Interviewer: A tryptophan on a strand of the target, a DUF4258 domain-containing protein, lies against this nanobody's CDR2 loop.

The target sequence is: MIYFQVKTPLGFFVSTTRAYWNRIITLKHPSMRGSEDNVQKTLSYPDEIRRSRQDKNVLLFYKRYGSIFICVVIRWHNNRGFIITTYKTTKIKEGESIWQK

The starting nanobody is: QVQLQESGGGLVQAGGSLRLSCAVSGSFFFINNMGWYRQAPGKQREFVASINFIEDTEYRDSVKGRFTISRDNAKNTVYLQMNSLKPEDTAVYYCNAKIVPSRRQPDLYEYWGQGTQVTVSS

Modelled complex:
Amino acid sequence: MIYFQVKTPLGFFVSTTRAYWNRIITLKHPSMRGSEDNVQKTLSYPDEIRRSRQDKNVLLFYKRYGSIFICVVIRWHNNRGFIITTYKTTKIKEGESIWQK
Amino acid sequence: QVQLQESGGGLVQAGGSLRLSCAVSGSFFFINNMGWYRQAPGKQREFVASINFIEDTEYRDSVKGRFTISRDNAKNTVYLQMNSLKPEDTAVYYCNAKIVPSRRQPDLYEYWGQGTQVTVSS
Repeated sequence: MIYFQVKTPLGFFVSTTRAYWNRIITLKHPSMRGSEDNVQKTLSYPDEIRRSRQDKNVLLFYKRYGSIFICVVIRWHNNRGFIITTYKTTKIKEGESIWQK
Repeated sequence: QVQLQESGGGLVQAGGSLRLSCAVSGSFFFINNMGWYRQAPGKQREFVASINFIEDTEYRDSVKGRFTISRDNAKNTVYLQMNSLKPEDTAVYYCNAKIVPSRRQPDLYEYWGQGTQVTVSS
């Protein structure tokens, strides 16, 4: 069951489920608890999108929020995306840039 | 507006090669997917090959190993290298693309070229 879904600037939707979102905020990145709106905004209005050098089906969406970035990592397949993880970071170092605002 | 223009079609003998090109021009924001379809007289239009923005490719089984799709993102152009051509490959080849035409409405729209004739004689 979809928790939220957003259209990206690349013309495809990205989604997550409540169960998977809860796994992110409880096991992977607790600092992202309550950041659903910012995650959706990062996917809809990113500053930059990068492709993982290790897995070309993995994209990283970055958006600046003051002194930090939010990164939303997705897996793309069949013109749809699914959130793998998300976190806050001070630097953008992962991947090859494929889109900038 | 977005326009797709094919080139490189023509007449070739069986066993020969052709390279089709399709250039995307006009005002657009992002090209998600590009590909080729073909239609022979009296037949339905059929998929030939596609390549997406992460360069994953897909081919119709009957052309696999003979045709190669590629794209040049700097030129917004997709190519179809057709080798070992057969009379069965005779068709009008249409360029297809799925494009986000503007930043304000990031929806995917499908665009088609006018087609280029490929004729393979025996």

How do they meet?

Designer: That tryptophan is target Trp76, touched by binder Asn52, Phe53 and Ile54, numbered sequentially rather than by an antibody scheme. CDR1 and CDR3 mainly meet the target's stretch from Lys7 to Gly11. All structures and effects on binding here are computed predictions, not laboratory measurements.

Interviewer: What does valine in place of Asn32 do in CDR1?

Designer: It is predicted to be deleterious. Asn32 hydrogen-bonds to target Asn79 and the backbone of target Leu10. Valine's side chain can form neither bond, which may be why the mutant has no reliable placement on the target.

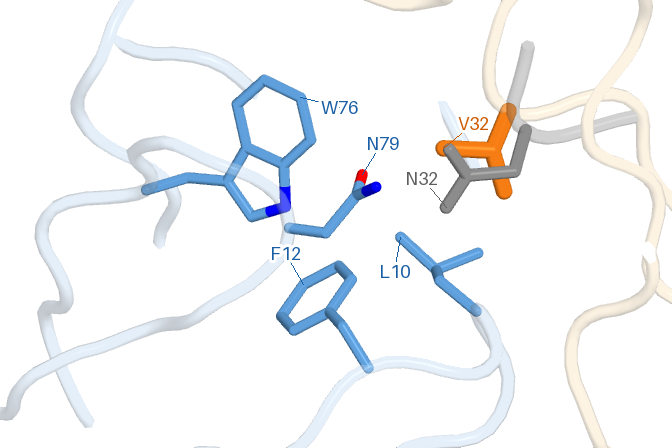
Valine in place of Asn32 near target Leu10 and Asn79, with the old side chain gray, the new one orange and target residues blue. Throughout, dashed lines are the polar contacts of just the one model drawn; a bond that most other predictions lack is treated as absent in the text.

Interviewer: And proline in place of Leu108, in CDR3?

Designer: Predicted binding is weaker. Leu108 rests against target Gly11, where the absence of a side chain allows a close approach. Proline has less reach and restricts the backbone, but the mutant's position is too uncertain to show which matters.

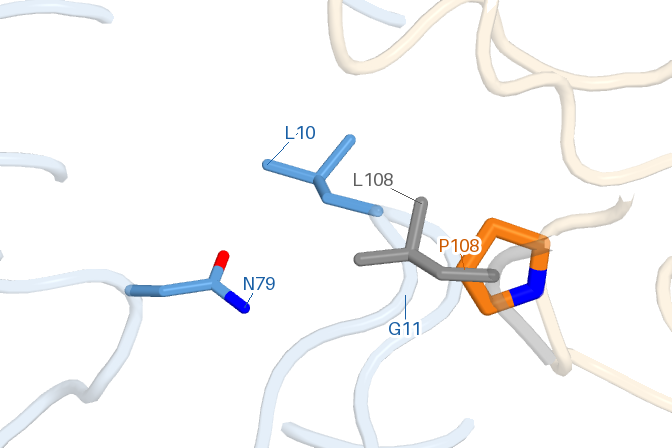
Proline in place of Leu108, near target Leu10 and Gly11.

Interviewer: What about glycine in place of Asn32?

Designer: This is also predicted to be deleterious, and no dependable complex emerges. Glycine removes the amide that bonds to target Leu10 and Asn79, and may loosen the loop as well.

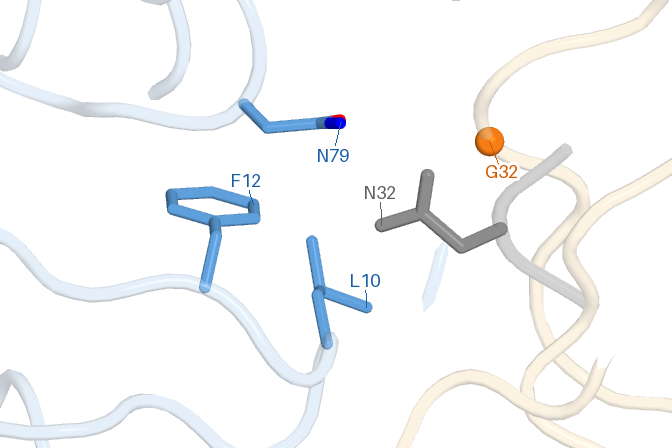
Glycine in place of Asn32, near target Leu10, Phe12 and Asn79.

Interviewer: How about tryptophan in place of Phe30 with alanine in place of Phe53?

Designer: The pair weakens predicted binding. Phe30 in CDR1 touches target Leu10, while Phe53 nestles among target Leu10, Phe12, Leu59, Trp76 and Ile98. Alanine would leave that hydrophobic pocket largely empty, though with both mutations together and no trustworthy arrangement, neither can be singled out.

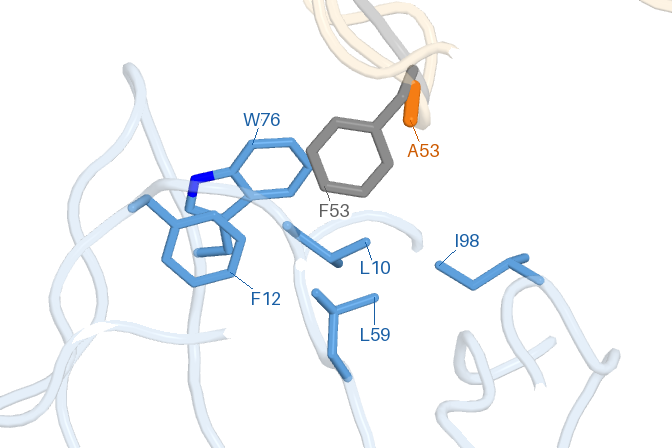
Alanine in place of Phe53, among target Leu10, Phe12, Leu59, Trp76 and Ile98.

Interviewer: And glutamine in place of Phe30 with tyrosine in place of Asn52?

Designer: Together they are predicted to be deleterious. Glutamine puts a polar group where a ring meets target Leu10, and tyrosine adds bulk where Asn52 meets target Trp76. Either could hurt, and the mutant's contacts remain unresolved.

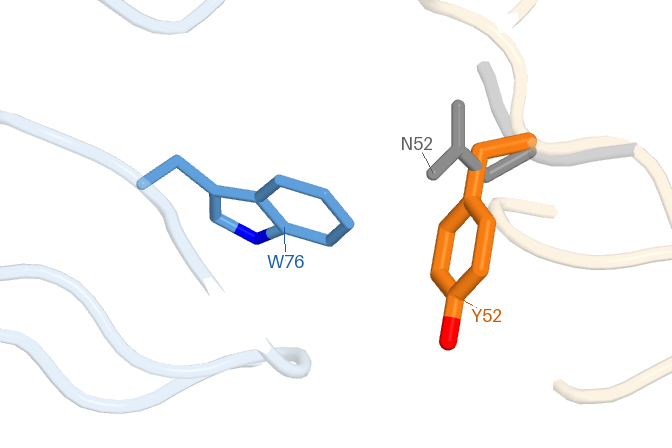
Tyrosine in place of Asn52 beside target Trp76, with the mutant laid onto the parent's pose.

Interviewer: What happens with lysine in place of Glu58, in CDR2?

Designer: Predicted binding is stronger, so this becomes the parent sequence. Neither side chain contacts the target consistently, although binder Pro106 gains a contact with target Thr8. The contacts do not explain why reversing this charge helps.

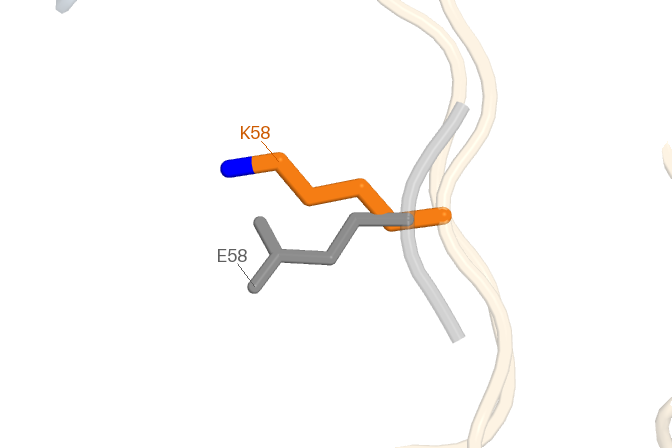
Lysine in place of Glu58, with no target residue close enough to be drawn.

Interviewer: What of isoleucine in place of both Asn52 and Phe53?

Designer: Predicted binding is far weaker, with no convincing complex. Both original residues touch target Trp76, and Phe53 reaches across the pocket. Isoleucine is hydrophobic, but its branched shape may fit poorly at either position.

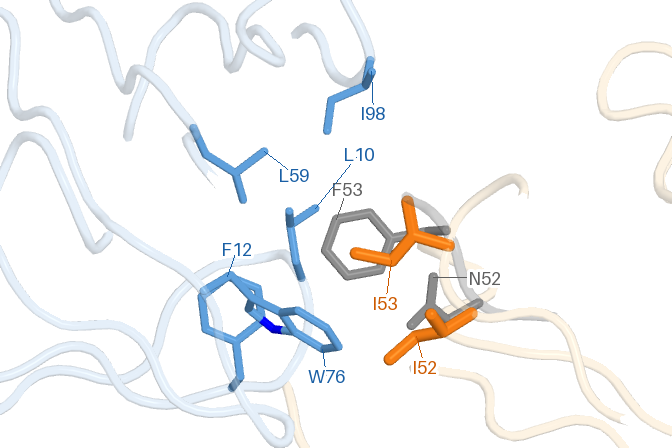
Isoleucine in place of Asn52 and Phe53, laid onto the parent's pose near target Leu10, Phe12 and Trp76.

Interviewer: And aspartate in place of Glu55 with asparagine in place of Asp56?

Designer: This CDR2 pair is predicted to be beneficial, and both join the parent sequence. Glu55 only grazes target Arg51 and Lys56, whereas Asp55 forms a salt bridge with that arginine and a backbone hydrogen bond to that lysine. Binder Asn56 trades the old salt bridge with target Lys56 for hydrogen bonds to target Lys56 and Asn57. The shorter acid and neutral amide may suit this polar patch better, though their effects cannot be separated. Binder framework Arg71 also comes near target Arg51, a possible repulsion.

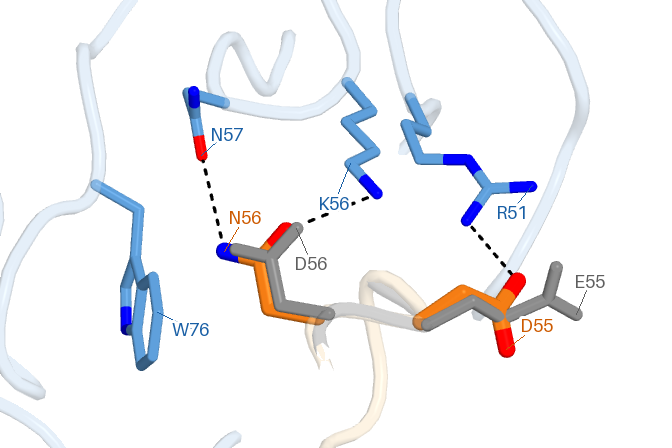
Aspartate in place of Glu55 and asparagine in place of Asp56, near target Arg51, Lys56 and Asn57.

Interviewer: On this parent sequence, what does glycine in place of Asn32 do?

Designer: It is predicted to be strongly deleterious. Asn32 still bonds to target Asn79 and the Leu10 backbone, and without it the nanobody cannot be placed with confidence. The CDR2 changes apparently do not compensate for those bonds.

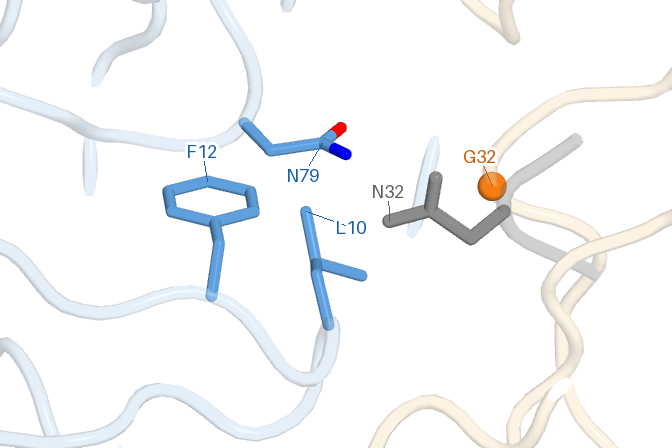
Glycine in place of Asn32, beside target Leu10, Phe12 and Asn79.

Interviewer: How about histidine in place of Asn33 with leucine in place of Ile54?

Designer: The pair is predicted to be neutral, so the parent sequence stays. Position 33 in CDR1 makes no lasting contact either way. Leu54 still touches target Arg51 and Trp76, but lacks Ile54's backbone hydrogen bond to Arg51 and its contact with target Asn57. Those losses seem tolerable in this combination.

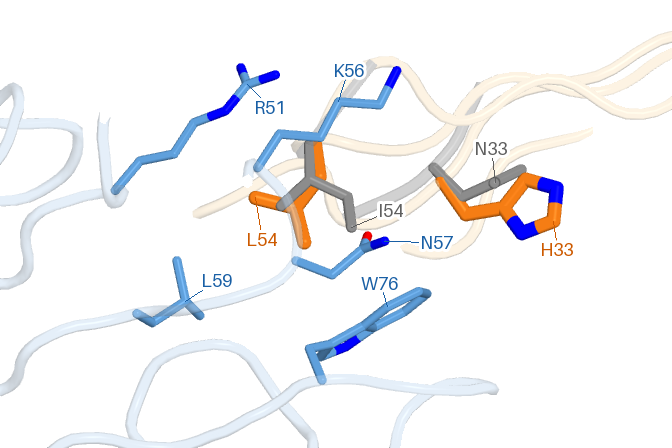
Histidine in place of Asn33 and leucine in place of Ile54, with target Arg51, Asn57 and Trp76.

Interviewer: And valine in place of Phe30?

Designer: Predicted binding is about the same, and the mutation is not kept. Valine touches target Leu10 as phenylalanine does, suggesting that a smaller hydrophobic group is enough here.

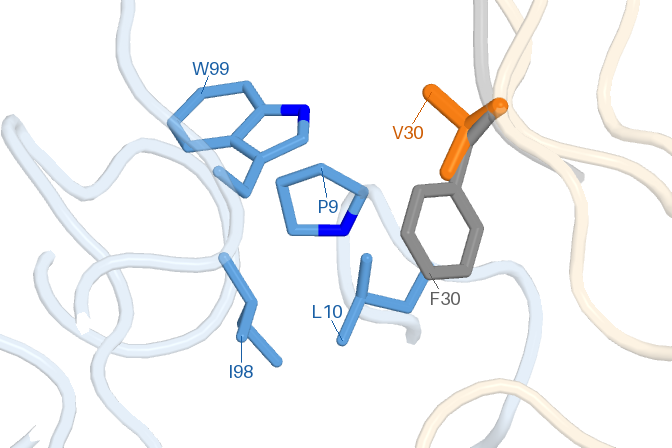
Valine in place of Phe30, near target Pro9, Leu10, Ile98 and Trp99.

Interviewer: What about alanine in place of Phe29, next door?

Designer: That is predicted to be beneficial and enters the parent sequence. Phe29 lies against target Pro9 and Trp99, while alanine only brushes Trp99. Elsewhere, binder Ile54 gains contact with target Lys56, binder Val100 regains the contact with target Leu10 seen in the starting design, and binder Arg103 hydrogen-bonds to the backbone of target Gln100. Removing the ring may let the other loops settle closer.

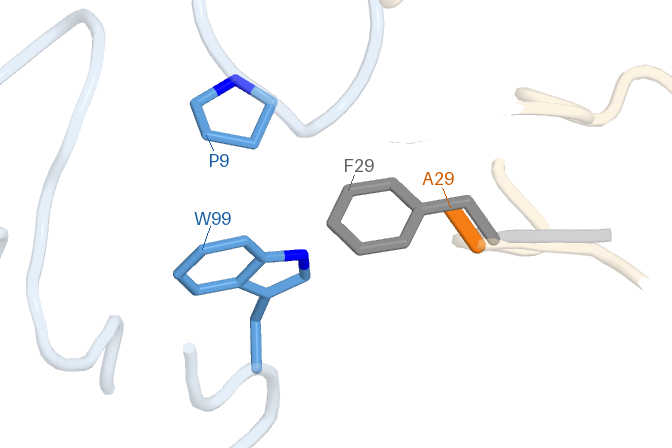
Alanine in place of Phe29, near target Pro9 and Trp99.

Interviewer: In CDR3, what comes of glutamate in place of Arg103 with phenylalanine in place of Leu108?

Designer: Predicted binding is much weaker, and the mutant's placement is uncertain. Arg103 lies along target Trp99 and donates a hydrogen bond to the Gln100 backbone, which glutamate's side chain cannot do. Phenylalanine may also crowd target Gly11, where leucine fits. Either or both could be responsible.

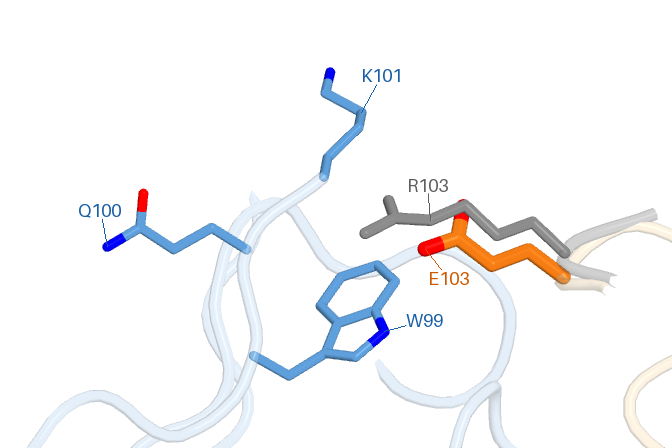
Glutamate in place of Arg103, near target Trp99, Gln100 and Lys101.

Interviewer: And valine in place of Phe53 on its own?

Designer: It is predicted to be strongly deleterious. Valine keeps contact with target Trp76 but loses Leu10, Phe12, Leu59 and Ile98, and a new contact between binder Phe30 and target Trp99 does not compensate. The pocket appears to need the ring's reach and breadth.

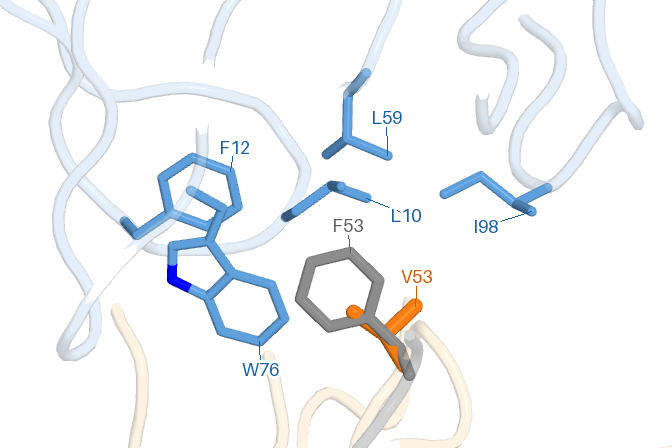
Valine in place of Phe53, among target Leu10, Phe12, Leu59, Trp76 and Ile98.

Interviewer: What does glutamine in place of Leu108 do?

Designer: It makes predicted binding far weaker, with no reliable arrangement. Leucine covers target Gly11 with a nonpolar surface, and a polar amide of similar size is probably costlier to bury there.

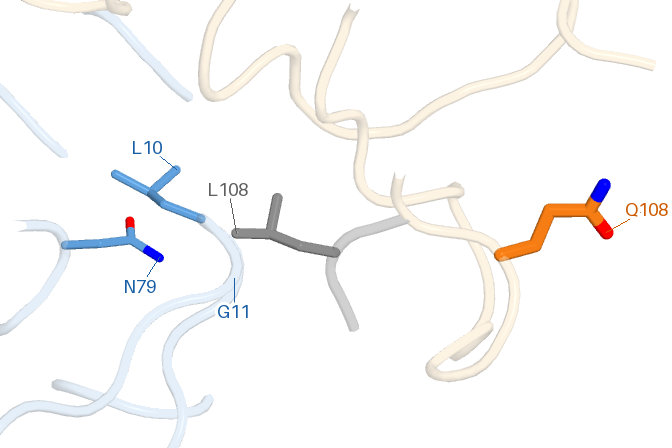
Glutamine in place of Leu108, laid onto the parent's pose near target Leu10, Gly11 and Asn79.

Interviewer: How about histidine in place of Asn52?

Designer: The mutation is predicted to be deleterious. Histidine retains the contact with target Trp76 and adds a hydrogen bond to target Asn79. However, binder Phe53, Ile54 and Val100 lose their packing against target Trp76, Arg51 and Leu10, respectively. The larger side chain seems to gain its bond by displacing other residues.

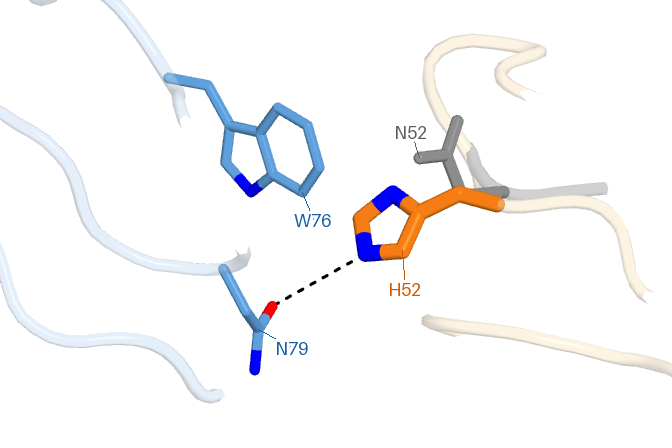
Histidine in place of Asn52, near target Trp76 and Asn79.

Interviewer: And histidine in place of Phe30?

Designer: Predicted binding is weaker. Histidine still touches target Leu10, but that leucine loses its backbone hydrogen bond with binder Asn32 and its contact with binder Val100. Since valine is tolerated at position 30, polarity is a likelier cause than reduced size.

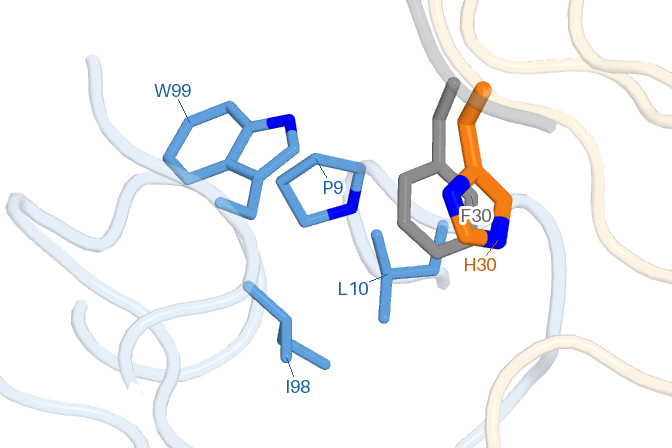
Histidine in place of Phe30, near target Pro9, Leu10, Ile98 and Trp99.

Interviewer: What about alanine in place of Pro106, in CDR3?

Designer: It is predicted to be neutral, and proline stays. Pro106 touches target Thr8 and Pro9, while alanine touches target Lys7 and Pro9, so the proline ring appears dispensable.

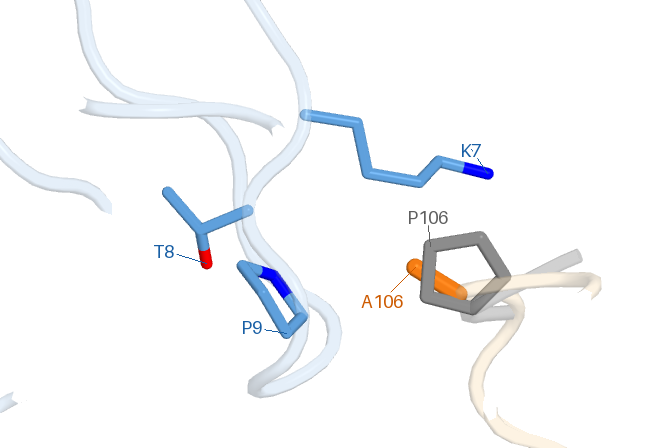
Alanine in place of Pro106, near target Lys7, Thr8 and Pro9.

Interviewer: Which design is best overall?

Designer: The one with alanine in place of Phe29, aspartate in place of Glu55, asparagine in place of Asp56 and lysine in place of Glu58. Its predicted binding is far stronger than the starting nanobody's, with moderate confidence in the modelled interface.

Its sequence is: QVQLQESGGGLVQAGGSLRLSCAVSGSFAFINNMGWYRQAPGKQREFVASINFIDNTKYRDSVKGRFTISRDNAKNTVYLQMNSLKPEDTAVYYCNAKIVPSRRQPDLYEYWGQGTQVTVSS

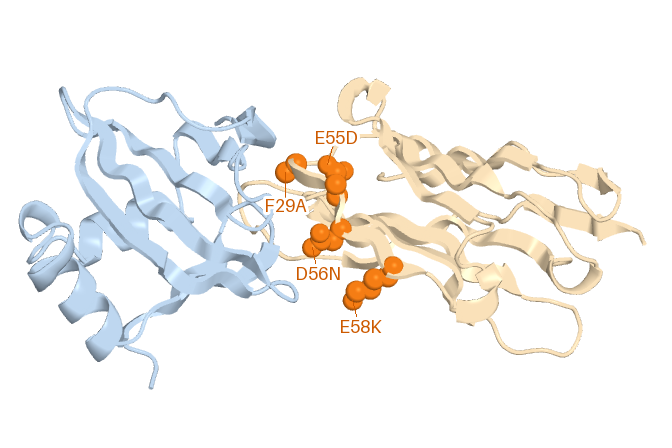
The whole final complex, with the target pale blue, the binder pale orange and side chains that differ from the start as orange spheres.

Interviewer: So what does this target want from a binder?

Designer: The predictions favor phenylalanine at binder position 53 to fill the pocket beside target Trp76, asparagine at 32 to bond with target Asn79 and the Leu10 backbone, and leucine at 108 over target Gly11. Around these, they favor a compact residue at 52, hydrophobic ones at 30 and 54, and a small one at 29. Aspartate at 55 with asparagine at 56 suits the patch around target Arg51 and Lys56. Lysine at 58 helps for unclear reasons, and binder Arg103 makes plausible contacts whose individual value is untested.

The predictions disfavor shrinking position 53, removing the amide at 32, enlarging 52, placing polar side chains at 30 or 108, and putting proline at 108.